A binder for this site on a bacterial gamma-glutamylcyclotransferase AIG2-like domain-containing protein must cover phenylalanine and methionine side chains while accommodating the acidic residues and backbone groups around them. All structures and outcomes described here were computed, and none was measured.

Target sequence: MTDNPETRLIVYGSLAPGGANAFMLAGLVGEWHQCRIRGHLGAYRGFKSFRYDPQGPEHPAWLLESAELPGVIPDLDDFEGEEYQRLIIPAQVNNRWVMAQVYEGQYVDEG

Starting minibinder (67 residues): KLLEKVEGESDVKFRLRIAMYKAFKEFLKKEKDPEVREILKLMIRELEKGIIPIKSLRVYKRASRGR

The binder met the target through helices 1 and 3. Each variant carried substitutions in the binder and was built from, and compared with, the best design so far.

## Variant 1: E46M+L57H

Binder Glu46 in helix 2 had no stable target contact, while Leu57 in helix 3 rested against target Phe23 and Phe79. Predicted binding was much weaker. His57 kept those contacts, reached target Met24 and hydrogen-bonded to Asn21, so the contacts did not explain the loss.

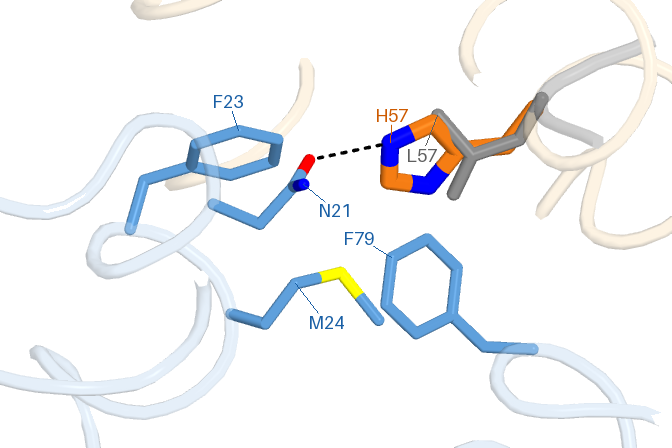
L57H with target Asn21, Phe23, Met24 and Phe79 (old side chain gray, new one orange, target residues blue). In every panel, a dashed line is a polar contact in that particular model; the text counts only contacts that most of the models share.

## Variant 2: K49N+L57H

The same replacement of Leu57, beside the target phenylalanines, was paired with one at Lys49, a helix 2 residue outside the interface. The predicted effect was strongly negative. His57 touched only target Phe79, and binder Lys61 lost its packing against that ring, suggesting poorer coverage of the aromatic patch.

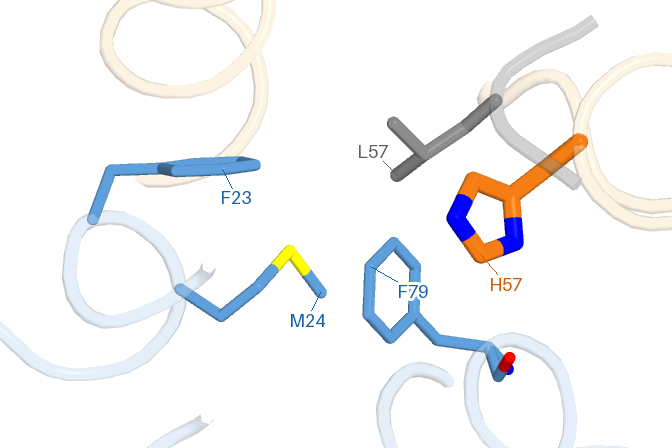
L57H with target Phe23, Met24 and Phe79.

## Variant 3: L47A+L57H

Here L57H accompanied the shortening of Leu47, which lay in helix 2 without a lasting target partner. The pair was predicted to be neutral, and the starting design was retained. His57 hydrogen-bonded to target Asn21 and contacted Phe23, Met24 and Phe79, while binder Arg58 reached target Gly81. The result with histidine apparently depended on the accompanying substitution.

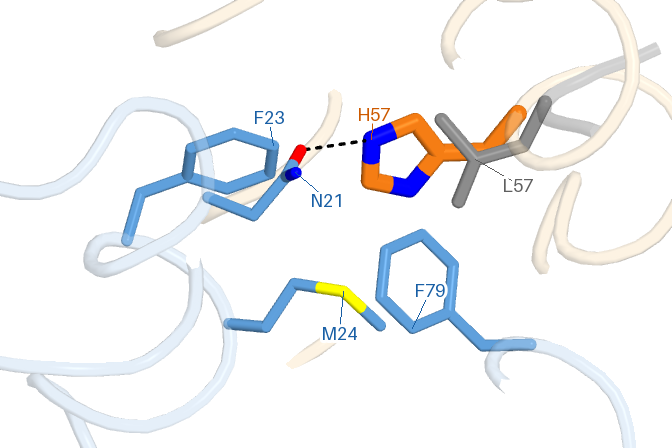
L57H with target Asn21, Phe23, Met24 and Phe79.

## Variant 4: V36L+V59I

Neither Val36 in helix 2 nor Val59 in helix 3 consistently touched the target. This variant was predicted to bind more tightly and was carried forward. The new residues also stayed off the interface; their larger hydrophobic side chains may have improved the binder's own packing or helix stability.

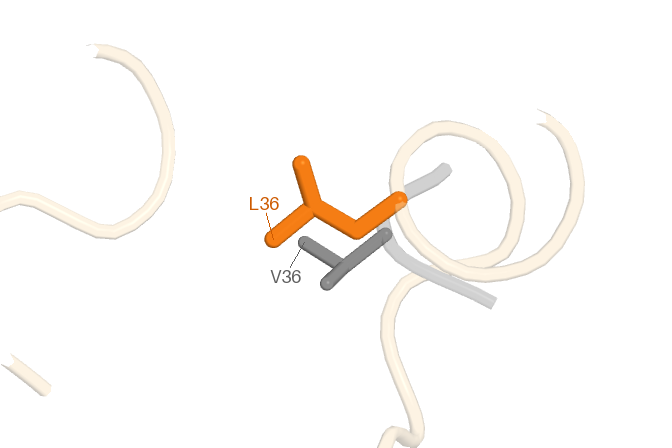
V36L, with no target residue close enough to draw.

## Variant 5: R15H+L57W

Arg15 in helix 1 formed a salt bridge with target Glu68 and lay against Gly27, hydrogen-bonding to its backbone. Binder Leu57 contacted target Phe23 and Phe79. The substitutions were expected to reduce affinity sharply. No reliable bound arrangement emerged, possibly because histidine lacked arginine's reach and charge, or because tryptophan was too bulky.

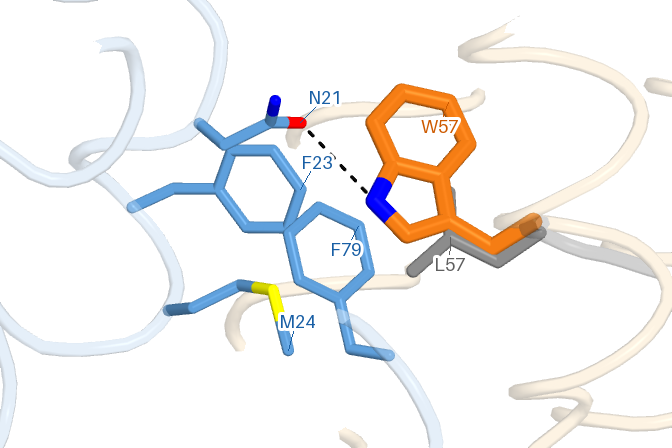
L57W with target Asn21, Phe23, Met24 and Phe79.

## Variant 6: L57V+K61F

In helix 3, Leu57 and Lys61 shared target Phe79; the lysine also bonded to its backbone and touched Phe47. Replacing both was predicted to be highly deleterious. Val57 kept leucine's partners, but Phe61 lay against target Ala20, Asn21 and Phe23 instead. Losing the backbone hydrogen bond, which a phenyl ring cannot supply, probably contributed.

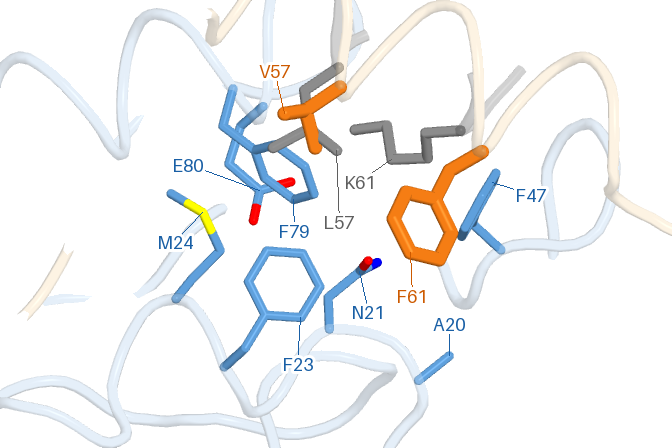
K61F+L57V with target Ala20, Asn21, Phe23, Met24, Phe47, Phe79 and Glu80.

## Variant 7: R15K+I54V

Binder Arg15 engaged target Gly27 and Glu68, and Ile54 in helix 3 touched target Asp75, Asp78 and Phe79. The variant was predicted to bind far more weakly. Lys15 preserved the polar interactions but not the packing against Gly27, and Val54 reached only Asp78. Close fit may therefore have mattered alongside charge.

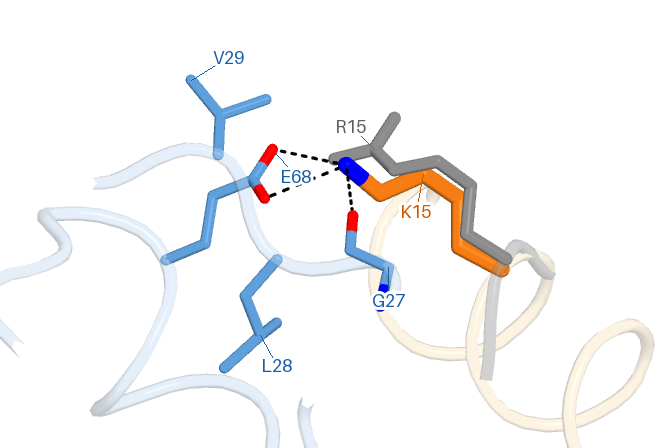
R15K with target Gly27, Leu28, Val29 and Glu68.

## Variant 8: V12A+F24Y

In helix 1, Val12 contacted target Glu68 and Val72, and Phe24 met target Phe23. Predicted affinity fell steeply. Tyr24 kept its partner, but Ala12 no longer reached Val72, and packing was also lost between binder Arg15 and target Gly27 and between binder Leu57 and target Phe23. A new salt bridge from binder Lys61 to target Glu80 apparently could not compensate.

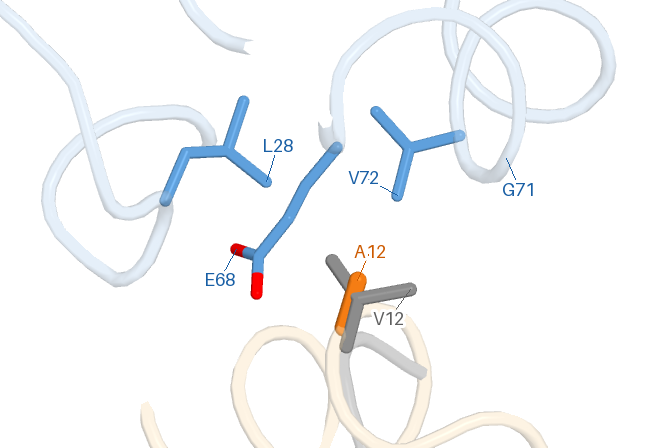
V12A with target Leu28, Glu68, Gly71 and Val72.

## Variant 9: I54R+K61I

Binder Ile54 lay against target Asp75, Asp78 and Phe79, while Lys61 spanned target Phe47 and Phe79. The predicted effect was large and negative. Arg54 traded its packing for a salt bridge to Asp78, and Ile61 touched Phe79 without lysine's hydrogen bond. Binder Leu57 and Arg58 also lost aromatic contacts, suggesting that helix 3 sat less snugly.

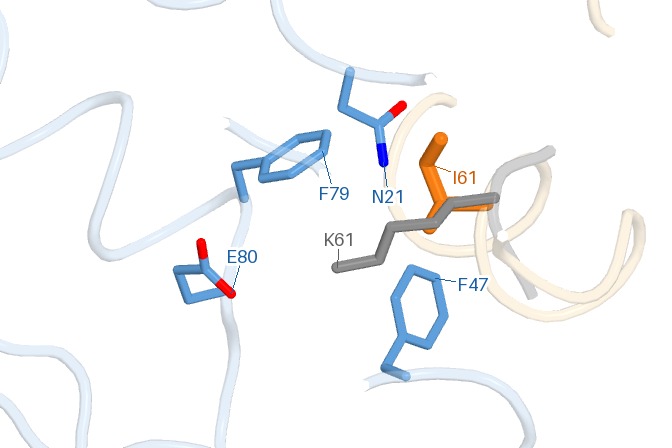
K61I with target Asn21, Phe47, Phe79 and Glu80.

## Variant 10: R15E+L57Y

These substitutions reversed the charge of Arg15, the partner of target Glu68, and enlarged Leu57 beside target Phe23 and Phe79. Much weaker binding was predicted, and the binder could not be placed with confidence. Repulsion from Glu68 and crowding by tyrosine were both plausible causes.

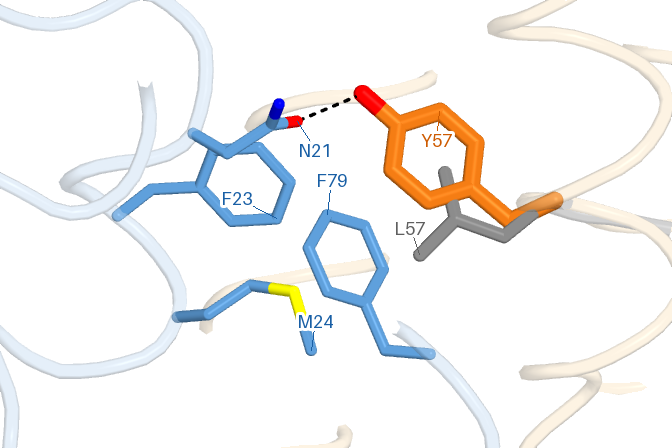
L57Y with target Asn21, Phe23, Met24 and Phe79.

## Variant 11: M20W+R62H

Met20 in helix 1 touched target Phe23, and Arg62 in helix 3 formed a salt bridge with target Glu83. The pair was expected to reduce affinity greatly. Trp20 contacted target Phe23 and Met24 and bonded to the Phe23 backbone, but His62 only grazed target Phe47 and Glu83. Binder Leu16 shifted from target Met24 and Asp75 to Gly27, Leu28 and Val72. Displacement by tryptophan or the lost salt bridge could have been responsible.

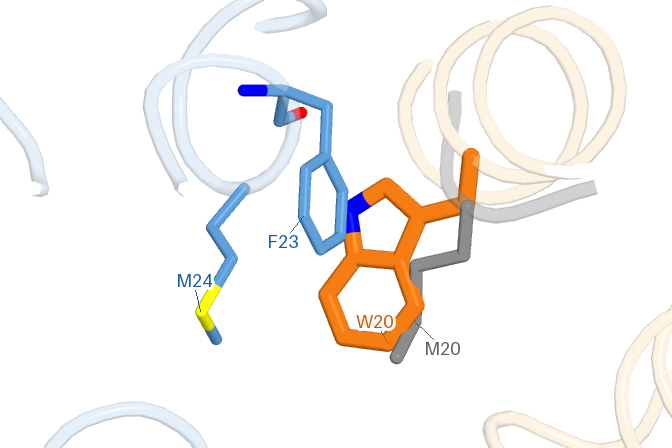
M20W with target Phe23 and Met24.

## Variant 12: E35L+L57N

Glu35 in helix 2 had no persistent target contact, whereas Leu57 covered target Phe23 and Phe79. Predicted binding was weaker. Leu35 remained outside the interface, and Asn57 kept only Phe79, although binder Lys61 gained a salt bridge to target Glu80. The small amide probably covered the rings less well.

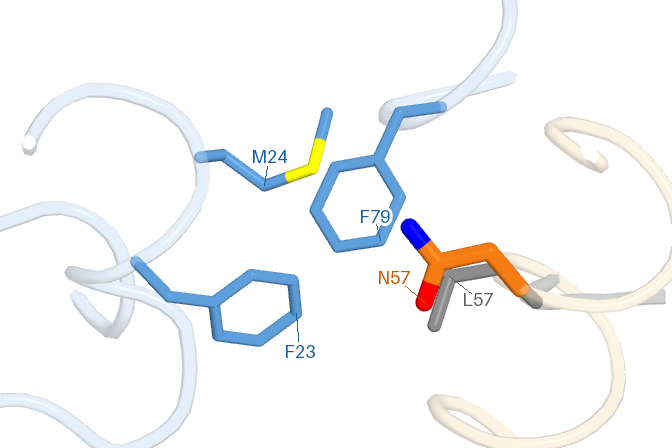
L57N with target Phe23, Met24 and Phe79.

## Variant 13: I52L+R65A

Both positions lay in binder loops, with Ile52 brushing target Asp75 and Arg65 lacking a regular partner. The substitutions were predicted to be beneficial and were kept. Leu52 remained peripheral, Ala65 settled against target Phe47, and binder Met20 regained contact with target Met24. Added nonpolar contact may explain the gain, although neither substitution was tested alone.

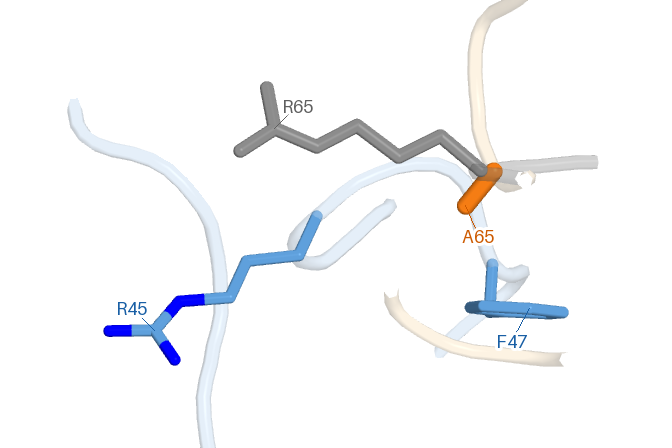
R65A with target Arg45 and Phe47.

## Variant 14: R15H+R58L

Binder Arg15 held target Gly27 and Glu68, while Arg58 in helix 3 lay along target Asp78 and Phe79 and bonded to the Asp78 backbone. Their replacement was predicted to be severely deleterious. No dependable complex was obtained, perhaps because both contacting helices had lost a cationic hydrogen-bond donor.

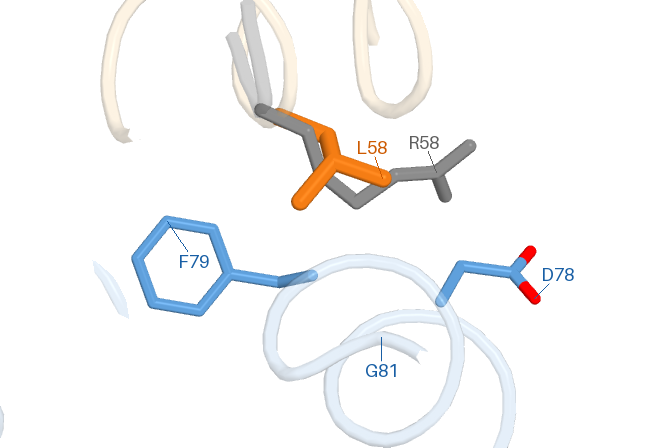
R58L with target Asp78, Phe79 and Gly81.

## Variant 15: A23L+A65M

Binder Ala23 in helix 1 touched target Phe23, and Ala65 touched target Phe47. With both enlarged, the design was predicted to bind much more weakly. The new residues kept those partners, and Met65 added target Gly46. However, binder Phe27 lost target Phe23, and Arg58 moved its hydrogen bonding from the backbone of target Asp78 to Phe79 and Glu80. The extra bulk may have disturbed neighboring contacts.

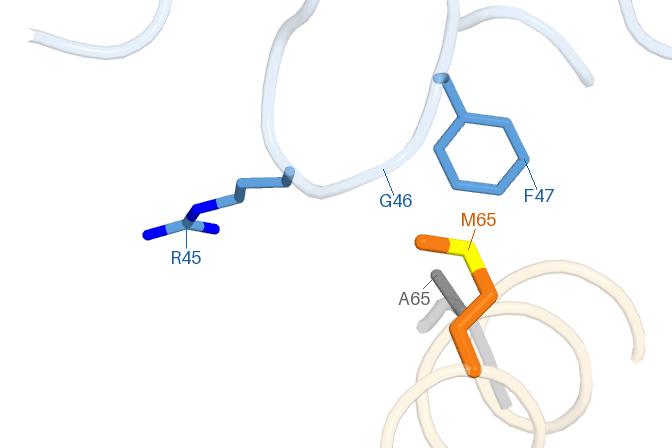
A65M with target Arg45, Gly46 and Phe47.

## Variant 16: E4K+S56I

Neither Glu4, in a binder loop, nor Ser56, in helix 3, made sustained target contact. Predicted binding was essentially unchanged, and the pair was not adopted. Lys4 and Ile56 likewise found no partner, which may explain why they were tolerated.

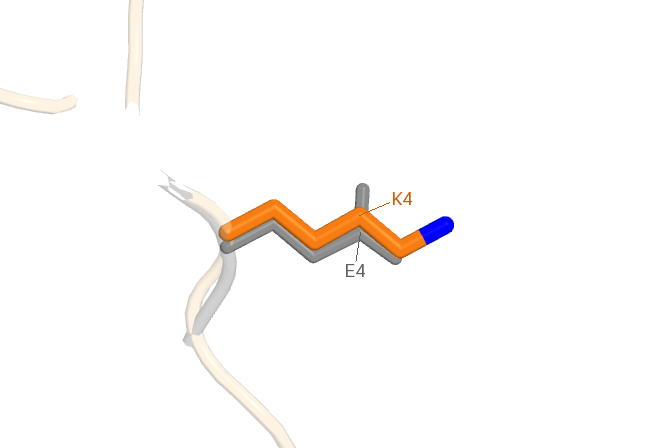
E4K, with no target residue near enough to show.

## Variant 17: L57H+S64T

In helix 3, Leu57 contacted target Phe23 and Phe79, while Ser64 had no stable target partner. The pair was expected to enhance affinity and was retained. Thr64 stayed off the interface, while His57 kept both rings, reached target Met24 and hydrogen-bonded to Asn21. Binder Val12, Ile54 and Lys61 gained contacts with target Leu28, Asp75 and Glu80, respectively, although Arg15 lost its packing against target Gly27. Because His57 made the same contacts in variant 1, the benefit probably depended on Thr64 or on the substitutions already adopted.

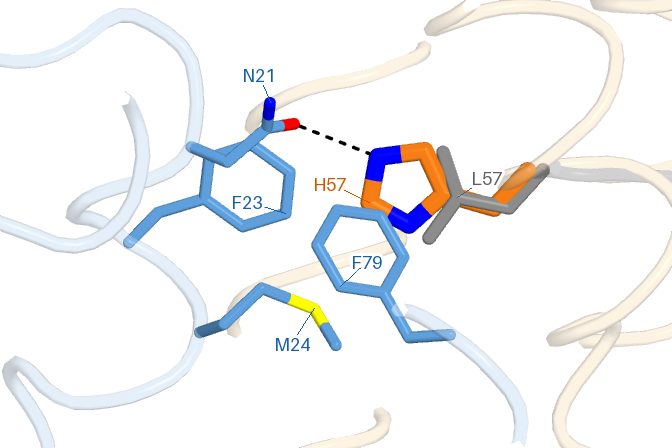
L57H with target Asn21, Phe23, Met24 and Phe79.

## Resulting design and site preferences

Variant 17 was the best design overall. It carried V36L+I52L+L57H+V59I+S64T+R65A and was predicted to bind far more tightly than the start, with a confidently modelled interface.

Final sequence: KLLEKVEGESDVKFRLRIAMYKAFKEFLKKEKDPELREILKLMIRELEKGILPIKSHRIYKRATAGR

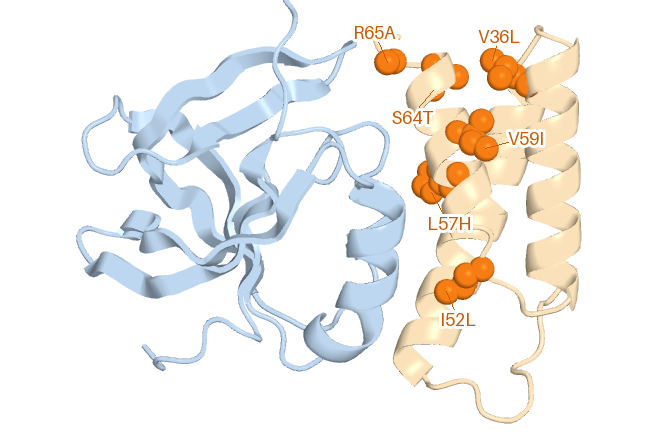
The final complex, with the target pale blue, the binder pale orange and side chains that differ from the start as orange spheres.

The predictions favored close nonpolar coverage of the target's hydrophobic residues. Binder Met20, Ala23, Phe24 and Phe27 surrounded target Phe23, while binder Val12, Leu16, Ile54 and Ala65 met target Val72, Met24, Phe79 and Phe47, respectively. Position 57 suited leucine or, in some sequence contexts, a histidine that also bonded to target Asn21. Around this core, the predictions favored long cationic side chains: binder Arg15, Arg58, Lys61 and Arg62 paired with target Glu68, Asp78, Glu80 and Glu83, respectively, and all but Arg62 also bonded to target backbone.

Because substitutions came in pairs, individual effects remained uncertain, and even changes outside the interface could alter predicted affinity. With that caveat, the predictions argued against replacing those cationic residues, shortening positions 12 or 54, adding bulk at 20, 23 or the alanine at 65, and placing tryptophan, tyrosine, valine or asparagine at 57.